# A nanobody against a DUF7793 protein, edit by edit

Let us begin with a tyrosine. It sat on a helix of our target, a DUF7793 domain-containing protein from Bacteroidota, and in the starting model the nanobody binder gathered nonpolar side chains around it. Every structure here, and every effect on binding, was a computational judgement of a predicted interface, not a measurement.

The target sequence: MARTKINEKWVDKNNILWIKVIEGVHIDLPSLIEDASVNLQLTKGKKVLALYDARAFFTITEEARDYVRSGILNKTRIATAVVTNKLGIRIIVNFMNRFKKPKTPLKMFGNEKEALYWLKNQ

The starting nanobody: QVQLVESGGGLVQAGASLRLSCAASGSTSGIRVVLMGWYRQAPGKQRELVAAIDNLDGDTNYADSVKGRFTISRDRAKNMVYLQMNSLKPEDTAVYYCNFLFLRGGQAEKSWGQGTQVTVSS

Structure prediction before any mutation:
Amino acid sequence: MARTKINEKWVDKNNILWIKVIEGVHIDLPSLIEDASVNLQLTKGKKVLALYDARAFFTITEEARDYVRSGILNKTRIATAVVTNKLGIRIIVNFMNRFKKPKTPLKMFGNEKEALYWLKNQ
Amino acid sequence: QVQLVESGGGLVQAGASLRLSCAASGSTSGIRVVLMGWYRQAPGKQRELVAAIDNLDGDTNYADSVKGRFTISRDRAKNMVYLQMNSLKPEDTAVYYCNFLFLRGGQAEKSWGQGTQVTVSS
Repeated sequence: MARTKINEKWVDKNNILWIKVIEGVHIDLPSLIEDASVNLQLTKGKKVLALYDARAFFTITEEARDYVRSGILNKTRIATAVVTNKLGIRIIVNFMNRFKKPKTPLKMFGNEKEALYWLKNQ
Repeated sequence: QVQLVESGGGLVQAGASLRLSCAASGSTSGIRVVLMGWYRQAPGKQRELVAAIDNLDGDTNYADSVKGRFTISRDRAKNMVYLQMNSLKPEDTAVYYCNFLFLRGGQAEKSWGQGTQVTVSS
């Protein structure tokens, strides 16, 4: 398990990269850039299936949101599932899907079980 | 403050090419540019992302409507970003804006250009 300022991260036995937002964090552009570099280290530069657990409370700066919305962060993903109950995250993910046509599939889920099932079929 | 100036817009016929440039000036000492992008806004429509480039590794992302026709590139030494627009269509008519996300002393900032008009006649 690795921990950045904003996420706990690990690769499970099925080679899925888990990214779990730390409760109560404030996400800014420097922390997001550092966080993204840890993904490359954990996956050894290989493309992976990813589960992004964004159910924790967090805040995010406008600059960090813009960086996420650019779609650049998906470059090492086979597919990404986002687990969230937050409207703000749904808006961001819908924006990315509408304007980016992802390099790889990106889909939201309300729970971890559905997210894992979807990832398994990618 | 960082000021962005777009250039290279104009009126052209369908099928023509244009090259847009965006230069940063003003208080650029000590900035670290993270992400550069081109957006466009047609009359009566929302501003949309056209292309983005990560300034460090050069990775890019494009809107589906421009893939294969437009190419984003940068000059890291000059803090410049370019958009090569080939096979222009009337639906590419818009005001084009550049946007930089950058760090100064660990603080995130963003800047927008004033825009340059691109008009493509049928």

I number each chain sequentially, without an antibody scheme. Our tyrosine was target Tyr67, touched by binder Val34, Leu35 and Leu101. To one side, CDR3 met target Leu29, Pro30, Glu62, Glu63 and Asp66. To the other, CDR2 reached target Ser70, Ile72 and Lys75.

Each mutant was made from the best design so far and compared with it. I call that design the reference.

## p.Leu103Gln

Our first entry, p.Leu103Gln, was a large predicted regression from the reference. Binder Leu103, in CDR3, had rested on target Leu29 and Pro30, and the mutant could not be placed reliably. Those target residues offered little to an amide, so I infer that this spot needed a nonpolar partner.

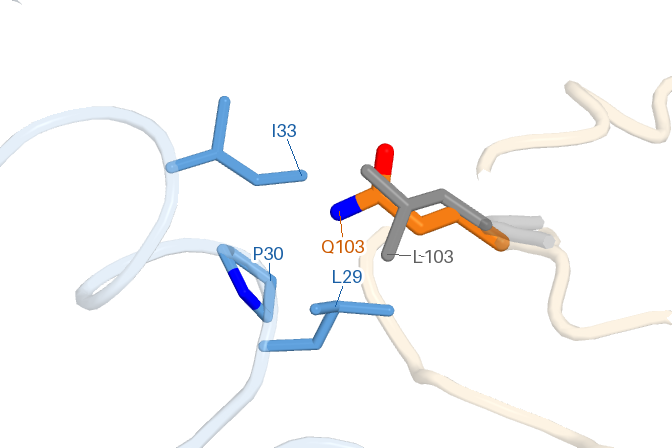
Here p.Leu103Gln appears beside target Leu29, Pro30 and Ile33, with the old side chain gray, the new one orange and the target blue. Throughout, dashed lines are the polar contacts of just the one model drawn; some don't hold up in repeat predictions, and the text doesn't count them.

## p.Asp59Leu

The p.Asp59Leu mutant was predicted to gain affinity. In CDR2, the aspartate had lain against target Lys75, whereas the leucine settled on target Ile72. Binder framework residue Leu49 also picked up target Ser70, while binder Asp57 lost its salt bridge to Lys75. The new hydrophobic contact apparently outweighed that loss, and this became the reference.

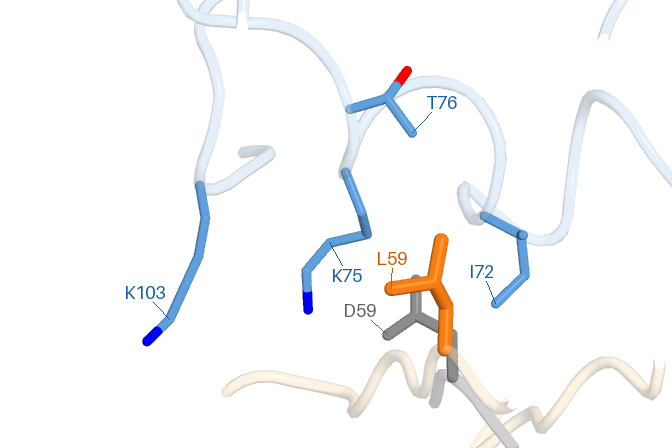
We see p.Asp59Leu with target Ile72, Lys75, Thr76 and Lys103.

## p.Thr60Ser, p.Asn61Pro and p.Leu103Val

The computed outcome of p.Thr60Ser, p.Asn61Pro and p.Leu103Val was a large loss of binding, with no dependable docking. Binder Thr60 had only grazed the target, but Asn61 had hydrogen-bonded to the backbone of target Ser70. Proline could not donate that bond, and valine may have fallen short of target Leu29 and Pro30. The blame could not be divided.

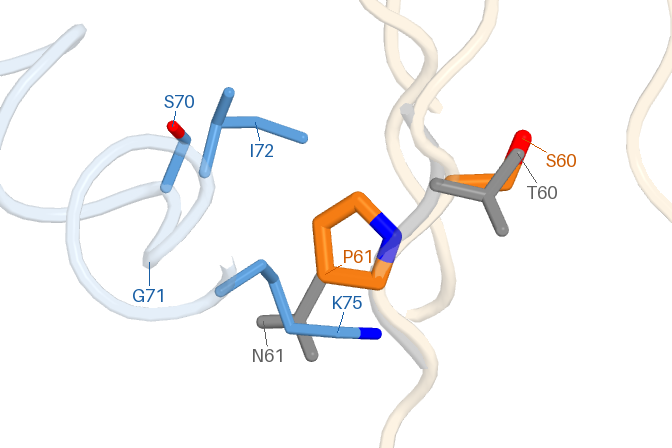
Laid onto the reference pose, p.Asn61Pro and p.Thr60Ser appear with target Ser70, Gly71, Ile72 and Lys75.

## p.Val34Glu and p.Glu109Met

Adding p.Val34Glu and p.Glu109Met was expected to make binding much weaker, and the binder's position became uncertain. Binder Val34, in CDR1, had nestled against target Leu29, Ile33 and Tyr67, while Glu109 had merely brushed target Glu63. I suspect the cost of burying a charge at position 34, though neither edit was tried alone.

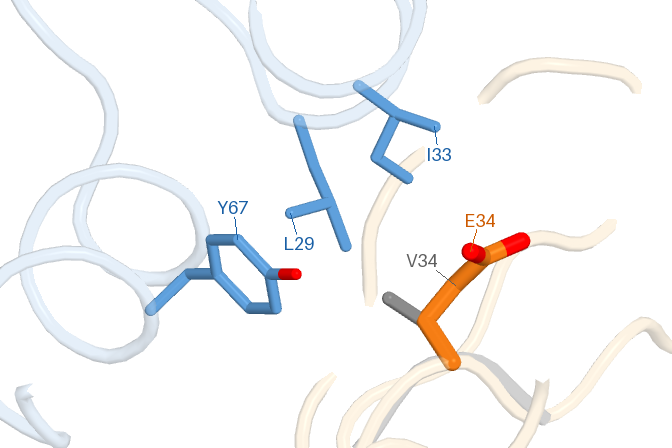
Here p.Val34Glu is superimposed on the reference pose, near target Leu29, Ile33 and Tyr67.

## p.Asn61Glu

Next came p.Asn61Glu, a large predicted step back. The asparagine had bonded to the backbone of target Ser70 and leaned on Lys75; the glutamate rested only on target Gly71. Like proline, a carboxylate cannot donate a hydrogen bond, which probably explained the loss.

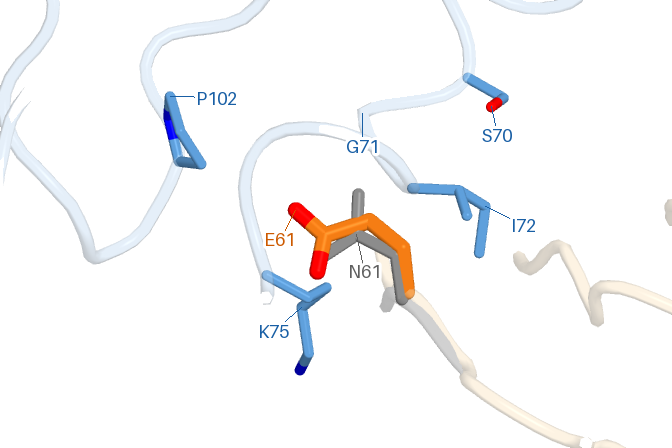
This view shows p.Asn61Glu among target Ser70, Gly71, Ile72, Lys75 and Pro102.

## p.Asp54Asn, p.Leu101Phe and p.Gly106Tyr

The mutant carrying p.Asp54Asn, p.Leu101Phe and p.Gly106Tyr was predicted to lose much of its affinity, and no trustworthy complex emerged. Binder Asp54 had hydrogen-bonded to target Tyr67 and touched Ile72, Leu101 had lain across Asp66 and Tyr67, and Gly106 had skimmed Pro30. A ring at 101 may have crowded the target helix, but the other edits remained suspects.

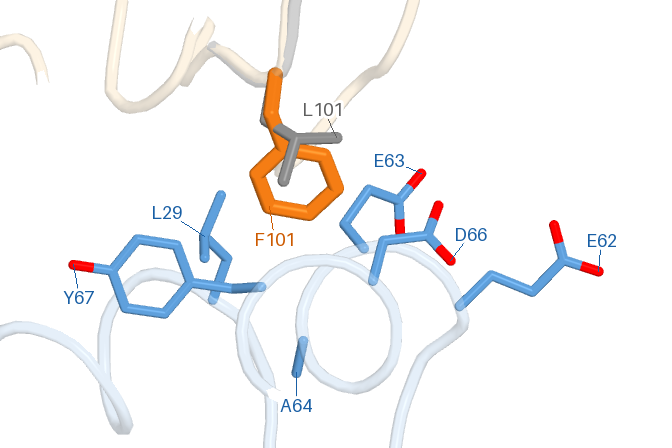
Overlaid on the reference pose, p.Leu101Phe appears with target Leu29, Glu62, Glu63, Ala64, Asp66 and Tyr67.

## p.Leu35Gln, p.Leu59Gly and p.Leu103Trp

For p.Leu35Gln, p.Leu59Gly and p.Leu103Trp, the modelled outcome was a steep loss of binding, without a convincing placement. Binder Leu35 had covered target Tyr67, Ser70 and Ile72, Leu59 had met Ile72, and Leu103 had met Leu29 and Pro30. One leucine turned polar, one lost its side chain and one grew bulky, and any of these could have spoiled the fit.

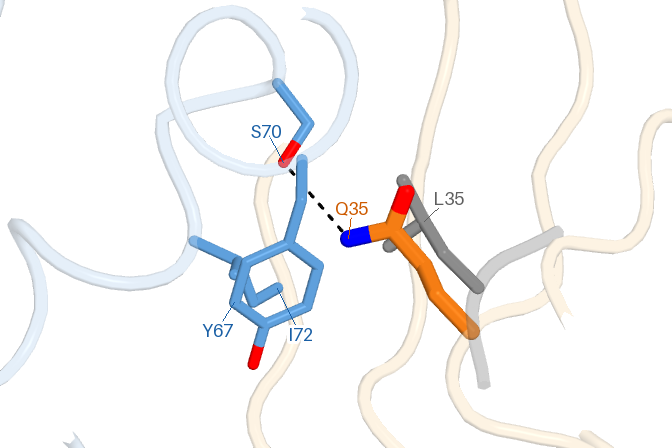
We see p.Leu35Gln beside target Tyr67, Ser70 and Ile72.

## p.Gly106Thr

Adding p.Gly106Thr made no real difference to predicted binding. Glycine and threonine alike just grazed target Pro30, suggesting that this CDR3 position had room for a small side chain but little use for it. The reference stayed.

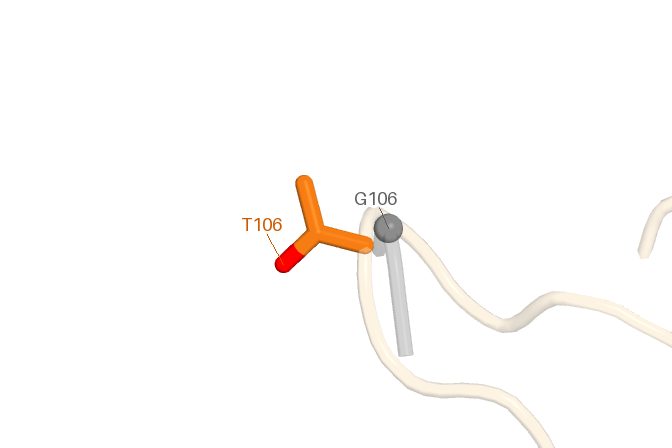
Here p.Gly106Thr is shown with no target residue close enough to draw.

## p.Arg32Ser, p.Leu103Glu and p.Gly106Val

The entry with p.Arg32Ser, p.Leu103Glu and p.Gly106Val was a severe computed regression, and its docking was unresolved. Binder Arg32 had made no lasting contact, and Gly106 very little. That pointed, without proof, to the charge introduced at 103, where leucine had covered target Leu29 and Pro30.

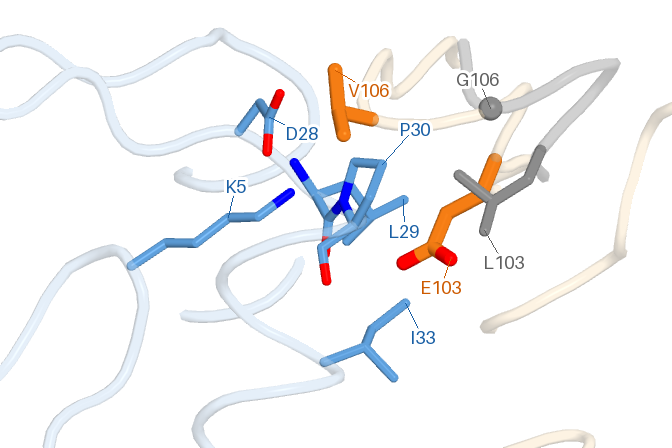
Placed on the reference pose, p.Leu103Glu and p.Gly106Val appear with target Lys5, Asp28, Leu29, Pro30 and Ile33.

## p.Leu35Tyr and p.Ala108Gln

The p.Leu35Tyr and p.Ala108Gln mutant was expected to lose affinity heavily, and it found no settled position. Binder Leu35 had sat against target Tyr67, Ser70 and Ile72, and Ala108 against Leu29 and Glu63. Both edits added bulk where the chains already met, so crowding was plausible at either.

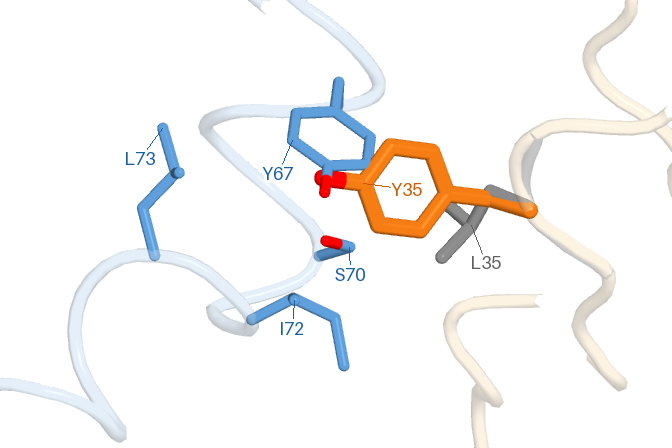
Here p.Leu35Tyr is laid onto the reference pose beside target Tyr67, Ser70, Ile72 and Leu73.

## p.Ala52Ser and p.Leu59Phe

The predicted outcome of p.Ala52Ser and p.Leu59Phe was a loss of binding. Binder position 52 went from brushing target Ser70 and Ile72 to brushing Ser70 alone. The phenylalanine kept Ile72 and added Gly71 and Lys75, and binder Asp57 regained its salt bridge. But binder Leu35 left Tyr67, Leu49 left Ser70, and Leu101 traded Asp66 for Leu29 and Glu63. The binder seemed to have shifted, gaining at the edge and paying at the centre.

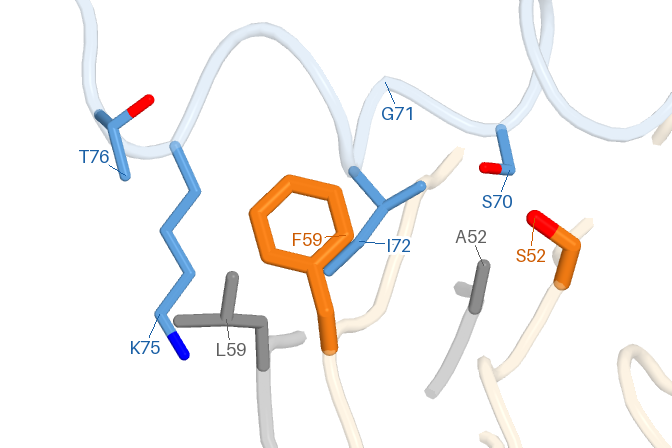
This view shows p.Leu59Phe and p.Ala52Ser with target Ser70, Gly71, Ile72, Lys75 and Thr76.

## p.Phe102Leu, p.Leu103Phe and p.Ala108Pro

Adding p.Phe102Leu, p.Leu103Phe and p.Ala108Pro was predicted to weaken binding greatly, leaving no credible arrangement of the chains. Binder Phe102 had skimmed target Leu29, while Leu103 and Ala108 had both pressed on it. A ring at 103 might have fitted poorly, or proline might have bent CDR3 away.

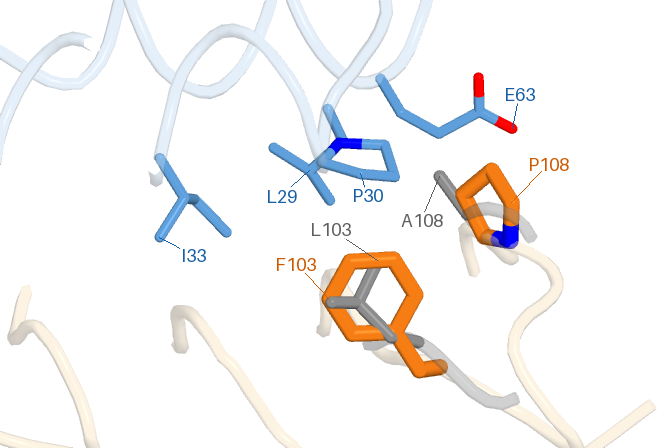
We see p.Leu103Phe and p.Ala108Pro near target Leu29, Pro30, Ile33 and Glu63.

## p.Gln107Lys and p.Ala108Gly

Then came p.Gln107Lys and p.Ala108Gly, a predicted improvement on the reference. Binder position 107 went from no stable contact to grazing target Pro30. Position 108 exchanged its packing on target Leu29 and Glu63 for light touches on those residues and Pro30. These contacts did not explain the gain, though glycine may have let the loop relax. Both edits were carried forward.

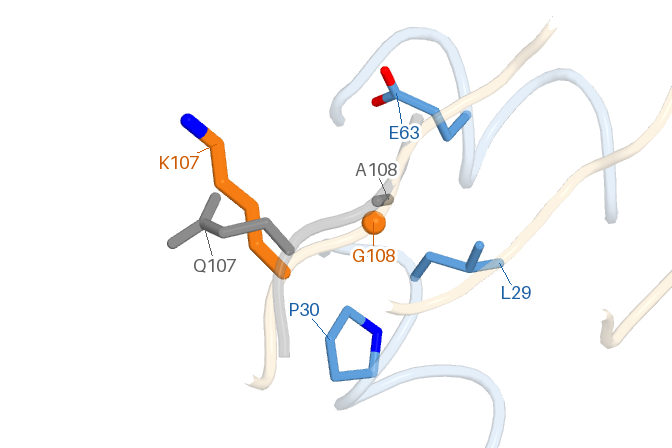
Here p.Ala108Gly and p.Gln107Lys appear with target Leu29, Pro30 and Glu63.

## p.Ile53Lys, p.Asp54Val and p.Gly106Asn

The mutant with p.Ile53Lys, p.Asp54Val and p.Gly106Asn was predicted to keep roughly the reference's affinity. Binder position 53 lost a faint touch on target Ile72, valine packed on Ile72 as the aspartate had, and position 106 still skimmed Pro30. Binder Leu59 gained target Lys75, and binder Asp64 formed hydrogen bonds to the backbone of target Phe99 and Lys101. The extra contacts brought no evident net benefit, and the edits were dropped.

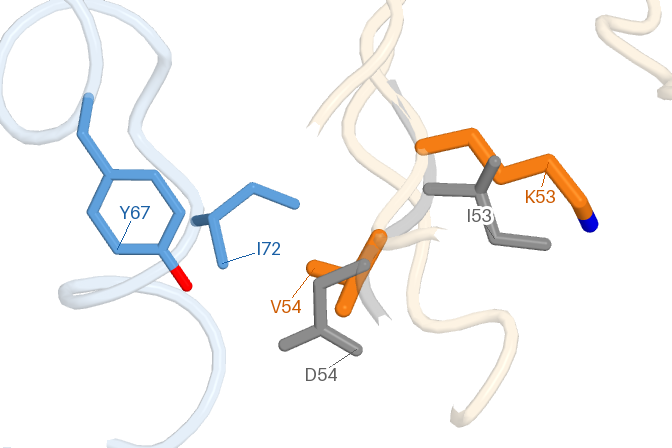
This view shows p.Asp54Val and p.Ile53Lys with target Tyr67 and Ile72.

## p.Gly106Thr on the current reference

The computed outcome of p.Gly106Thr, now beside binder Lys107 and Gly108, was no real change in binding. Threonine again had only glycine's glancing contact with target Pro30, and it was not kept.

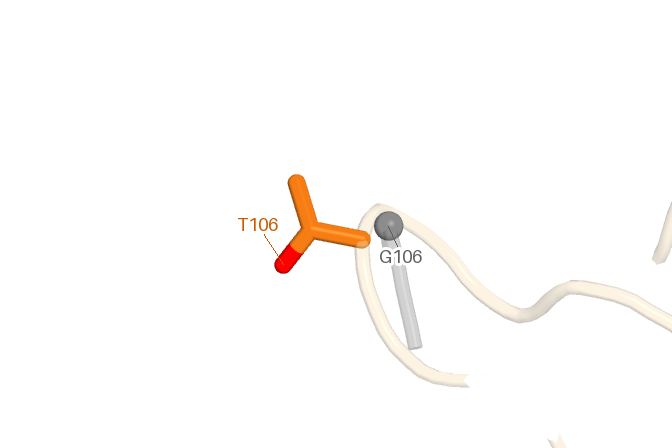
We see p.Gly106Thr, with no target residue near enough to be drawn.

## p.Asp57Ser, p.Phe102Tyr and p.Leu103Ile

Adding p.Asp57Ser, p.Phe102Tyr and p.Leu103Ile was expected to make binding tighter. Binder position 57 gave up a slight touch on target Leu40, position 102 still brushed Leu29, and isoleucine took over leucine's place on Leu29 and Pro30. Binder Ala52 and Asn61 lost their packing on target Ile72 and Lys75, respectively. Isoleucine preserved the size and nonpolar character of 103, but the contacts did not account for the gain. All three edits were kept.

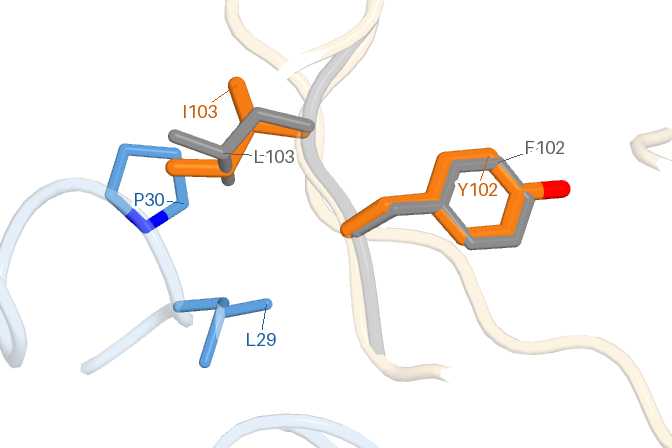
Here p.Leu103Ile and p.Phe102Tyr appear beside target Leu29 and Pro30.

## The resulting design

That mutant was the best overall, with a confidently modelled interface and predicted binding far better than at the start. It carried p.Asp57Ser, p.Asp59Leu, p.Phe102Tyr, p.Leu103Ile, p.Gln107Lys and p.Ala108Gly.

Its sequence: QVQLVESGGGLVQAGASLRLSCAASGSTSGIRVVLMGWYRQAPGKQRELVAAIDNLSGLTNYADSVKGRFTISRDRAKNMVYLQMNSLKPEDTAVYYCNFLYIRGGKGEKSWGQGTQVTVSS

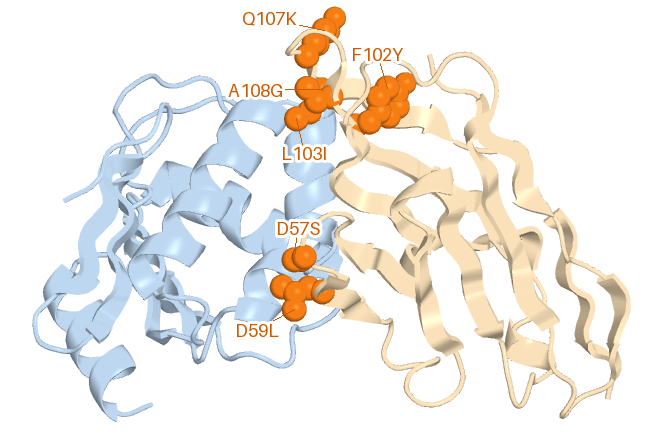
The whole final complex shows the target in pale blue, the binder in pale orange and the side chains that differ from the start as orange spheres.

## What this target wanted

The predictions favored medium-sized aliphatic side chains across the site. Binder Val34, Leu35 and Leu101 surrounded target Tyr67, Leu59 covered target Ile72, and leucine or isoleucine at 103 covered target Leu29 and Pro30.

Polar contacts framed that patch. The models favored a hydrogen-bond donor, Asn61, facing the backbone of target Ser70. Binder Lys110, never varied, formed salt bridges with target Glu62 and Asp66. Binder Asp54 bonded to Tyr67 but appeared replaceable, and a salt bridge to target Lys75 was dispensable. At the rim, binder position 106 tolerated threonine or asparagine, and glycine at 108 was favored together with lysine at 107.

The clearest things to avoid, each computed as a single edit, were glutamine at binder position 103 and glutamate at 61. With less certainty, because those edits came in groups, the predictions also disfavored polar or charged residues at 34 and 35, aromatic rings at 35, 59, 101 and 103, and anything larger than alanine at 108.